Client: My target is an ADP-ribose pyrophosphatase from Marinococcus: MDEEQAQGEHVISDHRGRKYITLDEPDGVVVLAKKEDAFLLIRQYRPAVDAVVVQLPGGGVEPGETLVQAARRELAEETGYTCGDLSYLGTMLPASWRSNDSTHIFFTDNLNVQQEQQLEDHENIQVYVLPITECIHKVKNNTFSDGELSFALFQAHLHGYLPIYG

My starting minibinder has 71 residues: MSKEYQVQLIDEIIEILEYSKDLPKSTQEYIIAVNLGNVEKLKGVDIKEPDEAIKELKKVKKKLEEEIKKE

Co-folded model of the target and the binder:
Amino acid sequence: MDEEQAQGEHVISDHRGRKYITLDEPDGVVVLAKKEDAFLLIRQYRPAVDAVVVQLPGGGVEPGETLVQAARRELAEETGYTCGDLSYLGTMLPASWRSNDSTHIFFTDNLNVQQEQQLEDHENIQVYVLPITECIHKVKNNTFSDGELSFALFQAHLHGYLPIYG
Amino acid sequence: MSKEYQVQLIDEIIEILEYSKDLPKSTQEYIIAVNLGNVEKLKGVDIKEPDEAIKELKKVKKKLEEEIKKE
Repeated sequence: MDEEQAQGEHVISDHRGRKYITLDEPDGVVVLAKKEDAFLLIRQYRPAVDAVVVQLPGGGVEPGETLVQAARRELAEETGYTCGDLSYLGTMLPASWRSNDSTHIFFTDNLNVQQEQQLEDHENIQVYVLPITECIHKVKNNTFSDGELSFALFQAHLHGYLPIYG
Repeated sequence: MSKEYQVQLIDEIIEILEYSKDLPKSTQEYIIAVNLGNVEKLKGVDIKEPDEAIKELKKVKKKLEEEIKKE
């Protein structure tokens, strides 16, 4: 990533020297997208953890967007898929001890396949589709470590969209 | 991407296809089509059965592993 810290990031210190990150645009969105018995996910290399990770499609909310607009835009940009209804599952605070980041989690079971598009606008992003049973198994055995994915699965279960196996 | 990265991706896709074998055929075809699109030598190849896709992925993996050994 050529970009230094994104514009609108501020490191501040409290009176005890603890450092916090305050973002001018702290809202992000992700989408748990289910089609049949499979989830539509993304796979990419993340420099911050020096690893390939499997995550939900998503990204930052742009000025002037609603959360739903951002969720639809990010899903389309990263995967090439559009969706019908989106259901709000809740808001996750990824690291409230360190930053004001908020991630708003959405679910859809109404995924539209327009054209088979290789959305490789980012060199490190692959569209990754896997059976729900495999996804749950890999969260359970910690092969998948992404917090937003785990939060979304749990919330989808609590809302009745997703039975939990095993 | 590096050849090692591609081998890892192929191993992951093979496992996905193994999990898919008890799903409906339309779901299997969807899973195959999207995931094989991530493998350069299999882009656009019309494979509809998980076992056939796994066989082709193993061929690509073997070739990559041979190329890694030559480095």

Where does it sit?

Consultant: Its first two helices lie against target strands, nearby loops and a helix. All structures and binding changes here are computed, not measured.

Client: The first step puts alanine in place of binder Ile16 and phenylalanine in place of Tyr30. Is binding poorer, as my colleague thinks?

Consultant: No, predicted binding is stronger, so this becomes the parent sequence for further mutations. In helix 1, Ala16 largely gives up packing against target Tyr128 and Leu130. In helix 2, Phe30 keeps target Lys35, Tyr81 and Val129 and adds Ala38, a mostly nonpolar patch that may suit a ring without a hydroxyl. Either mutation could be responsible.

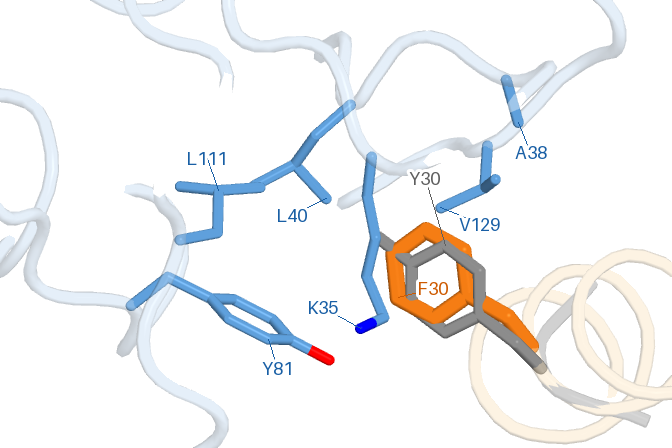
Phenylalanine (orange) in place of Tyr30 (gray), with target residues in blue, including Lys35, Ala38, Tyr81 and Val129. Dashes in these pictures mark polar contacts in a single prediction; the description keeps to bonds found in a majority of the models.

Client: Is binding worse with glutamine in place of Glu12 and phenylalanine in place of Leu23?

Consultant: Yes, it is predicted to be worse, so the parent stays. Gln12 trades a salt bridge to target Arg43 for a hydrogen bond, while loop residue 23 still meets target Asp37 and Pro131. Binder Tyr5 and Tyr19 also lose contacts, leaving the cause unclear.

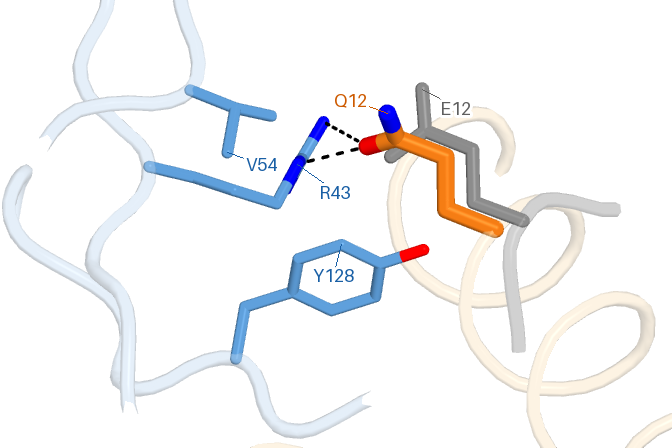
Glutamine in place of Glu12, near target Arg43 and Tyr128.

Client: Do leucine in place of Gln8 and isoleucine in place of Leu9 disrupt association?

Consultant: Yes, modelled association weakens, and both are dropped. Position 8 hardly reaches the target either way, but Ile9 loses leucine's packing against target Arg43, perhaps because it branches closer to the backbone.

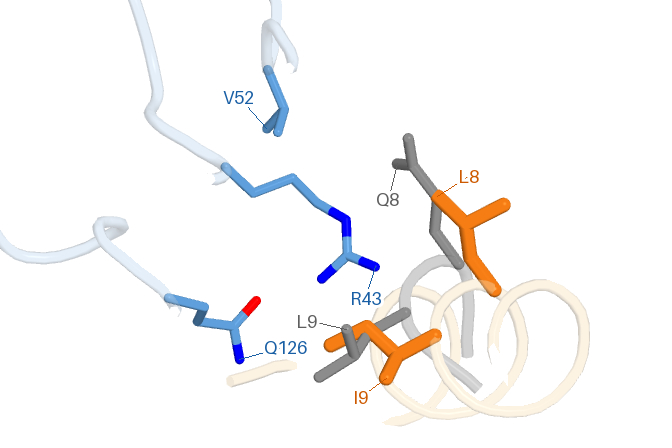
Leucine in place of Gln8 and isoleucine in place of Leu9, near target Arg43, Val52 and Gln126.

Client: My colleague expects poorer binding with leucine in place of Ala16 and aspartate in place of Phe30. Do you agree?

Consultant: Yes, predicted binding is far poorer, and the parent stands. No reliable binding arrangement emerges, so contacts cannot be compared. Burying a charge at 30 or crowding position 16 could each be costly.

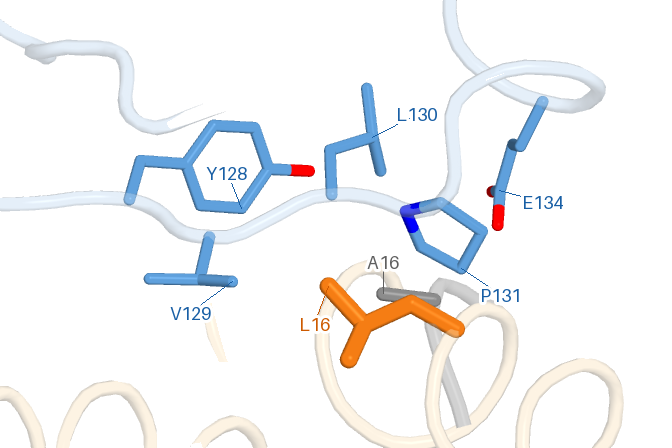
Leucine in place of Ala16, near target Tyr128, Leu130 and Pro131.

Client: Is the variant with aspartate in place of Ser20 and glutamate in place of Ser26 worse?

Consultant: Yes, its computed binding is worse, so it is set aside. Asp20 stays peripheral, and Glu26 loses serine's hydrogen bond to target Glu36. Added negative charge may be unwelcome beside that acidic loop.

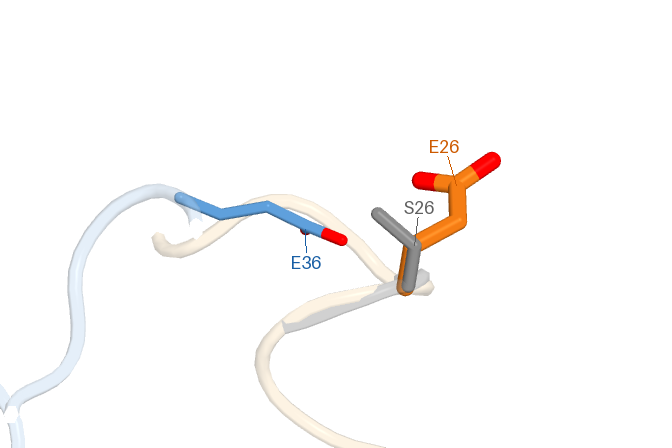
Glutamate in place of Ser26, near target Glu36.

Client: Do phenylalanine in place of Leu9 and aspartate in place of Glu12 disrupt association?

Consultant: No, predicted association improves, and both join the parent sequence. Phe9 keeps target Arg43 and adds Gln126, plausibly through its broader surface. The shorter Asp12 retains the Arg43 salt bridge, while binder Tyr5 shifts toward target Tyr45. The credit cannot be divided.

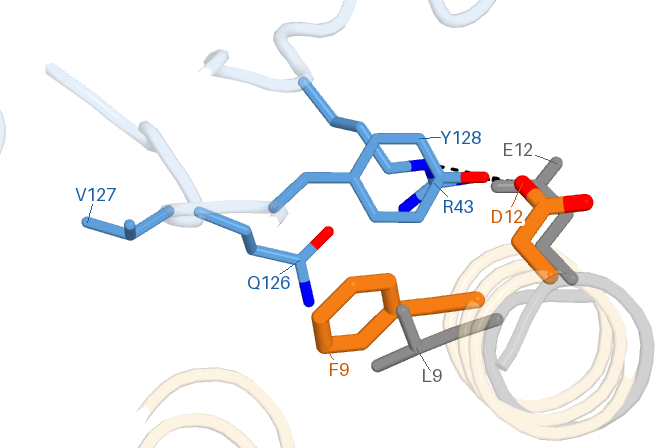
Phenylalanine in place of Leu9 and aspartate in place of Glu12, near target Arg43, Gln126 and Tyr128.

Client: Is binding poorer, as my colleague suspects, with asparagine in place of Tyr19 and glycine in place of Asn38?

Consultant: No, it is modelled as stronger, and both carry forward. Asn19 exchanges packing against target Pro131, Thr133 and Glu134 for a hydrogen bond to Glu134, which may suit a small amide. Gly38 loses a hydrogen bond to the backbone of target Val127, so its contacts suggest no gain.

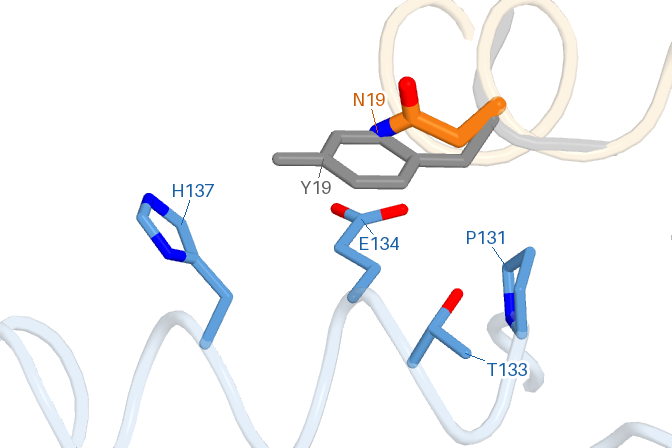
Asparagine in place of Tyr19, near target Pro131, Thr133 and Glu134.

Client: Is binding worse with alanine in place of Leu23 and valine in place of Ile31?

Consultant: Yes, far worse in the prediction, so neither is kept. Ala23 lets go of target Asp37 and Pro131, while Val31 keeps Pro131 but loses target Ala38 and Val129. Shortening both probably leaves this patch poorly covered.

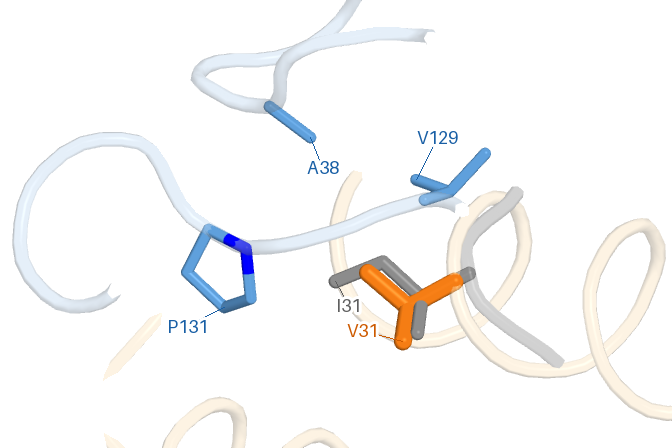
Valine in place of Ile31, near target Ala38, Val129 and Pro131.

Client: Do leucine in place of Tyr5 and alanine in place of Glu15 disrupt association?

Consultant: Yes, computed association weakens, and the parent stays. Leu5 loses the ring's packing against target Tyr45 and Val52, and Ala15 cannot form the salt bridge to target Lys138. This step does not separate those losses.

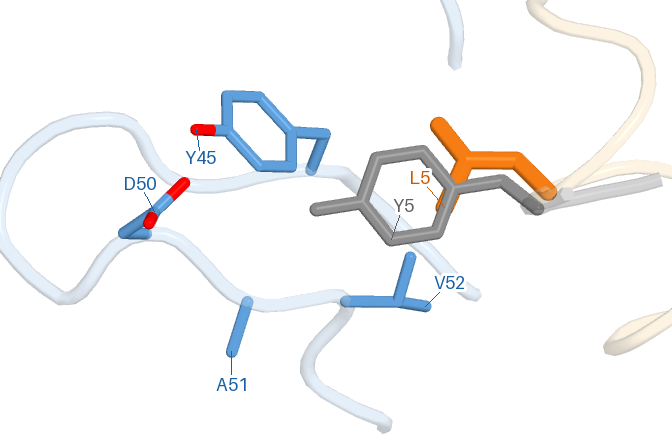
Leucine in place of Tyr5, near target Tyr45 and Val52.

Client: My colleague thinks aspartate in place of Glu15 and valine in place of Ala16 weaken binding. Your opinion?

Consultant: Predicted binding is indeed far weaker, so both are discarded. Asp15 still pairs with target Lys138. Val16 touches target Tyr128 as well as Leu130, but binder Leu23 loses target Asp37. Extra bulk at 16 may keep the helix from settling.

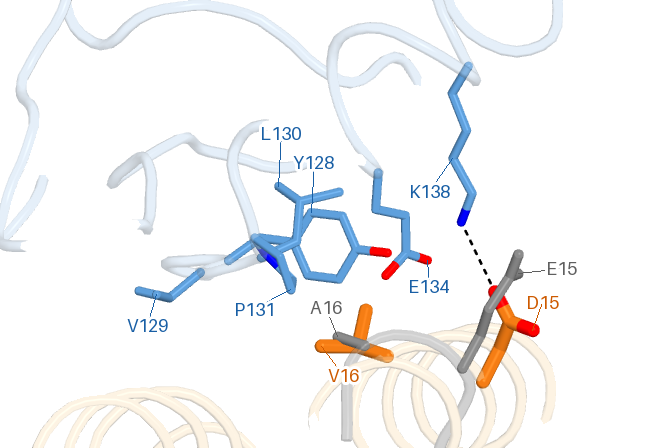
Aspartate in place of Glu15 and valine in place of Ala16, near target Tyr128, Leu130 and Lys138.

Client: Is binding worse with leucine in place of Phe9, isoleucine in place of Ala16 and glutamine in place of Asn35?

Consultant: Yes, it is modelled as far worse, and none is kept. Leu9 loses the ring's contact with target Tyr128, while Gln35 preserves the hydrogen bond to the backbone of target Val129. Ile16 adds Tyr128 as binder residues 12, 15 and 23 lose packing, again suggesting crowding.

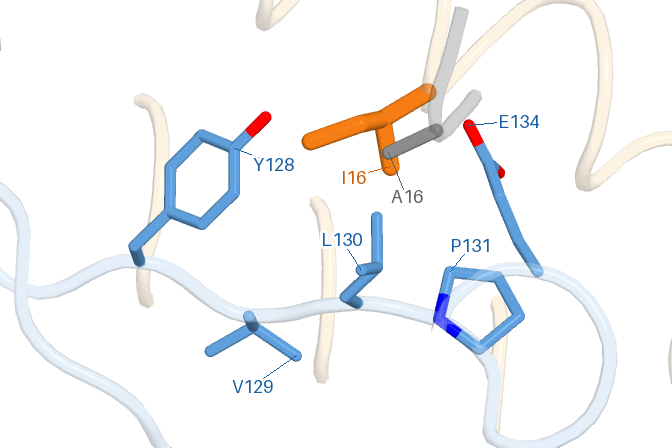
Isoleucine in place of Ala16, near target Tyr128 and Leu130.

Client: Does alanine in place of both Lys41 and Lys62 disrupt association?

Consultant: No, predicted association is about the same, and the parent is retained. Neither position, in a loop and helix 3 respectively, consistently touches the target before or after.

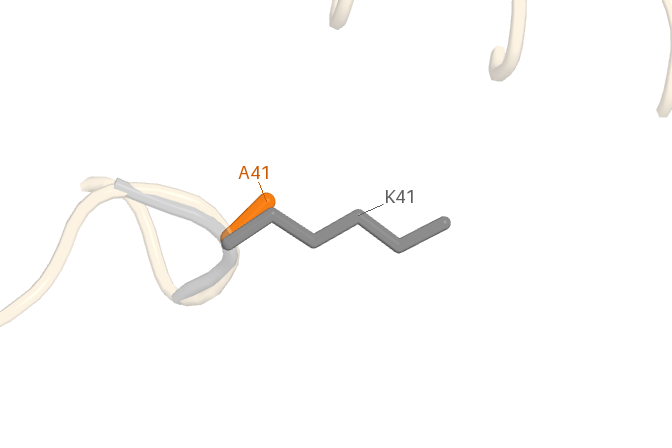
Alanine in place of Lys41, with no target residue close by.

Client: What about serine in place of Pro24, serine in place of Ala33 and alanine in place of Lys62? My colleague expects poorer binding.

Consultant: Computed binding is stronger instead, and all three enter the parent sequence. Proline only grazes target Asp37, whereas Ser24 hydrogen bonds to target Glu36. Positions 33 and 62 remain off the interface, but that does not establish the new bond as the cause.

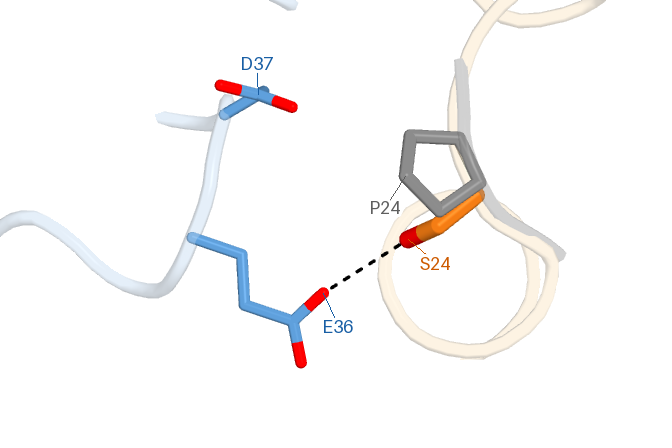
Serine in place of Pro24, near target Glu36 and Asp37.

Client: Is binding worse with threonine in place of Asn19 and arginine in place of Leu23?

Consultant: Yes, predicted binding is worse, so both are dropped. Thr19 loses the hydrogen bond to target Glu134. Arg23 gains a salt bridge to target Asp37 but leaves Pro131, and two hydrogen bonds to target Glu36 disappear. The new charge pair apparently cannot compensate.

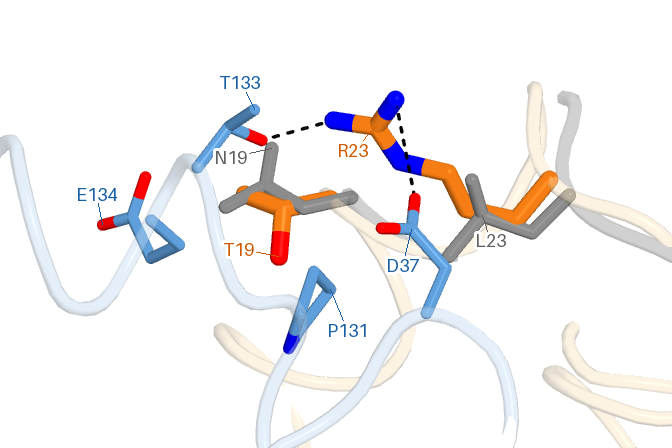
Threonine in place of Asn19 and arginine in place of Leu23, near target Asp37, Pro131 and Glu134.

Client: Do alanine in place of Asp12 and lysine in place of Ser26 disrupt association?

Consultant: No, modelled association is comparable, and the parent stays. Ala12 keeps target Tyr128 without the Arg43 salt bridge. Lys26 rests against target Glu36, which loses its hydrogen bonds to binder residues 24, 26 and 27. These polar links may be dispensable, or the mutations may offset each other.

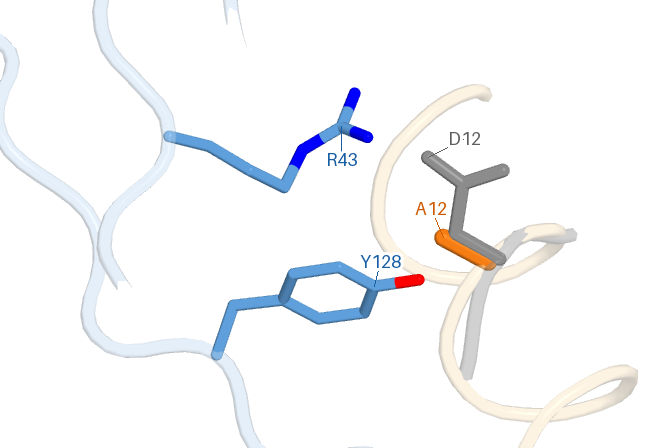
Alanine in place of Asp12, near target Arg43 and Tyr128.

Client: Do aspartate in place of Glu15 and glutamine in place of Ser24 weaken binding, as my colleague believes?

Consultant: No, predicted binding is similar, and the parent stands. The salt bridge to target Lys138 and serine's hydrogen bond to target Glu36 both vanish, so neither seems essential. This also points to Val16 as the likelier problem in its earlier pairing with Asp15.

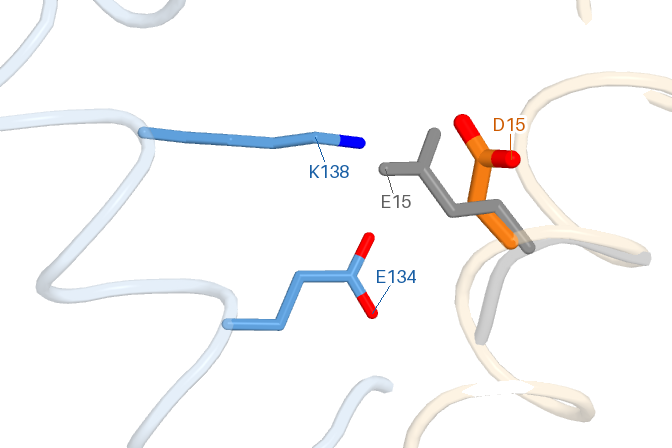
Aspartate in place of Glu15, near target Glu134 and Lys138.

Client: Is binding worse with arginine in place of Thr27 and valine in place of Phe30?

Consultant: Yes, it is computed to be far worse, and neither is adopted. There is no trustworthy placement to inspect. Valine may underfill the ring's patch, and arginine may not fit where threonine meets target Glu36 and Asp37.

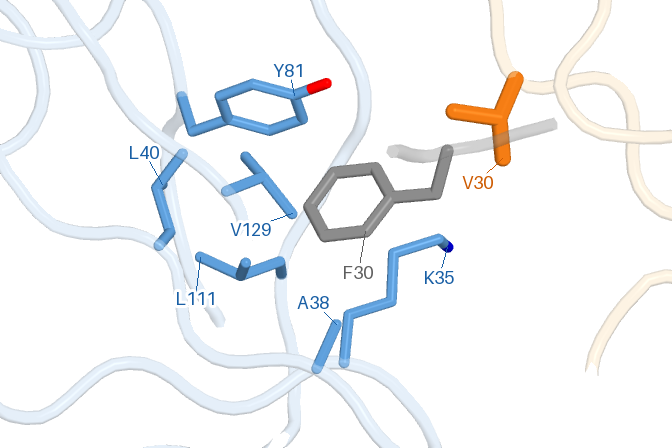
Valine in place of Phe30, overlaid on the parent's pose, near target Lys35, Tyr81 and Val129.

Client: Which design is best overall?

Consultant: The parent sequence that gains Ser24, Ser33 and Ala62 has a confidently modelled interface and is predicted to bind far better than the start: MSKEYQVQFIDDIIEALENSKDLSKSTQEFIISVNLGGVEKLKGVDIKEPDEAIKELKKVKAKLEEEIKKE

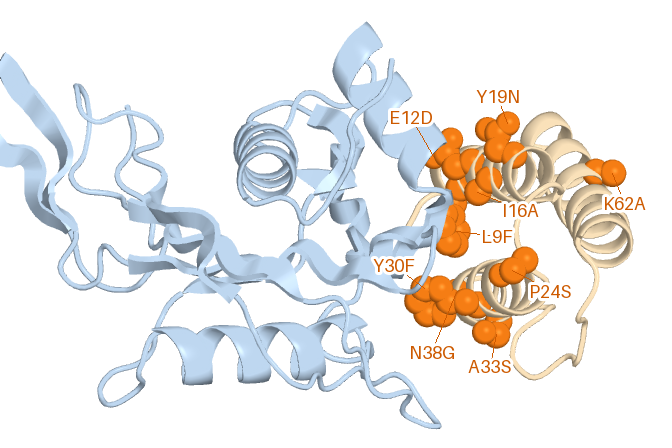
The final complex, with the target pale blue, the binder pale orange and side chains changed from the start as orange spheres.

Client: What does this target want from a binder?

Consultant: The mutations come in groups, so individual roles are inferred. The predictions favor nonpolar Leu23, Phe30, Ile31 and Val34 over target Ala38, Tyr81, Val129 and Pro131, with binder Asn35 bonding to the Val129 backbone. Along helix 1, they favor aromatic rings at 5 and 9, a small alanine at 16 against target Leu130, and asparagine at 19 facing target Glu134. Polar contacts from 12, 15 and 24 look more negotiable. The predictions argue against bulk at 16, losing the ring at 30, trimming 23 and 31 together, and adding acids near target Glu36.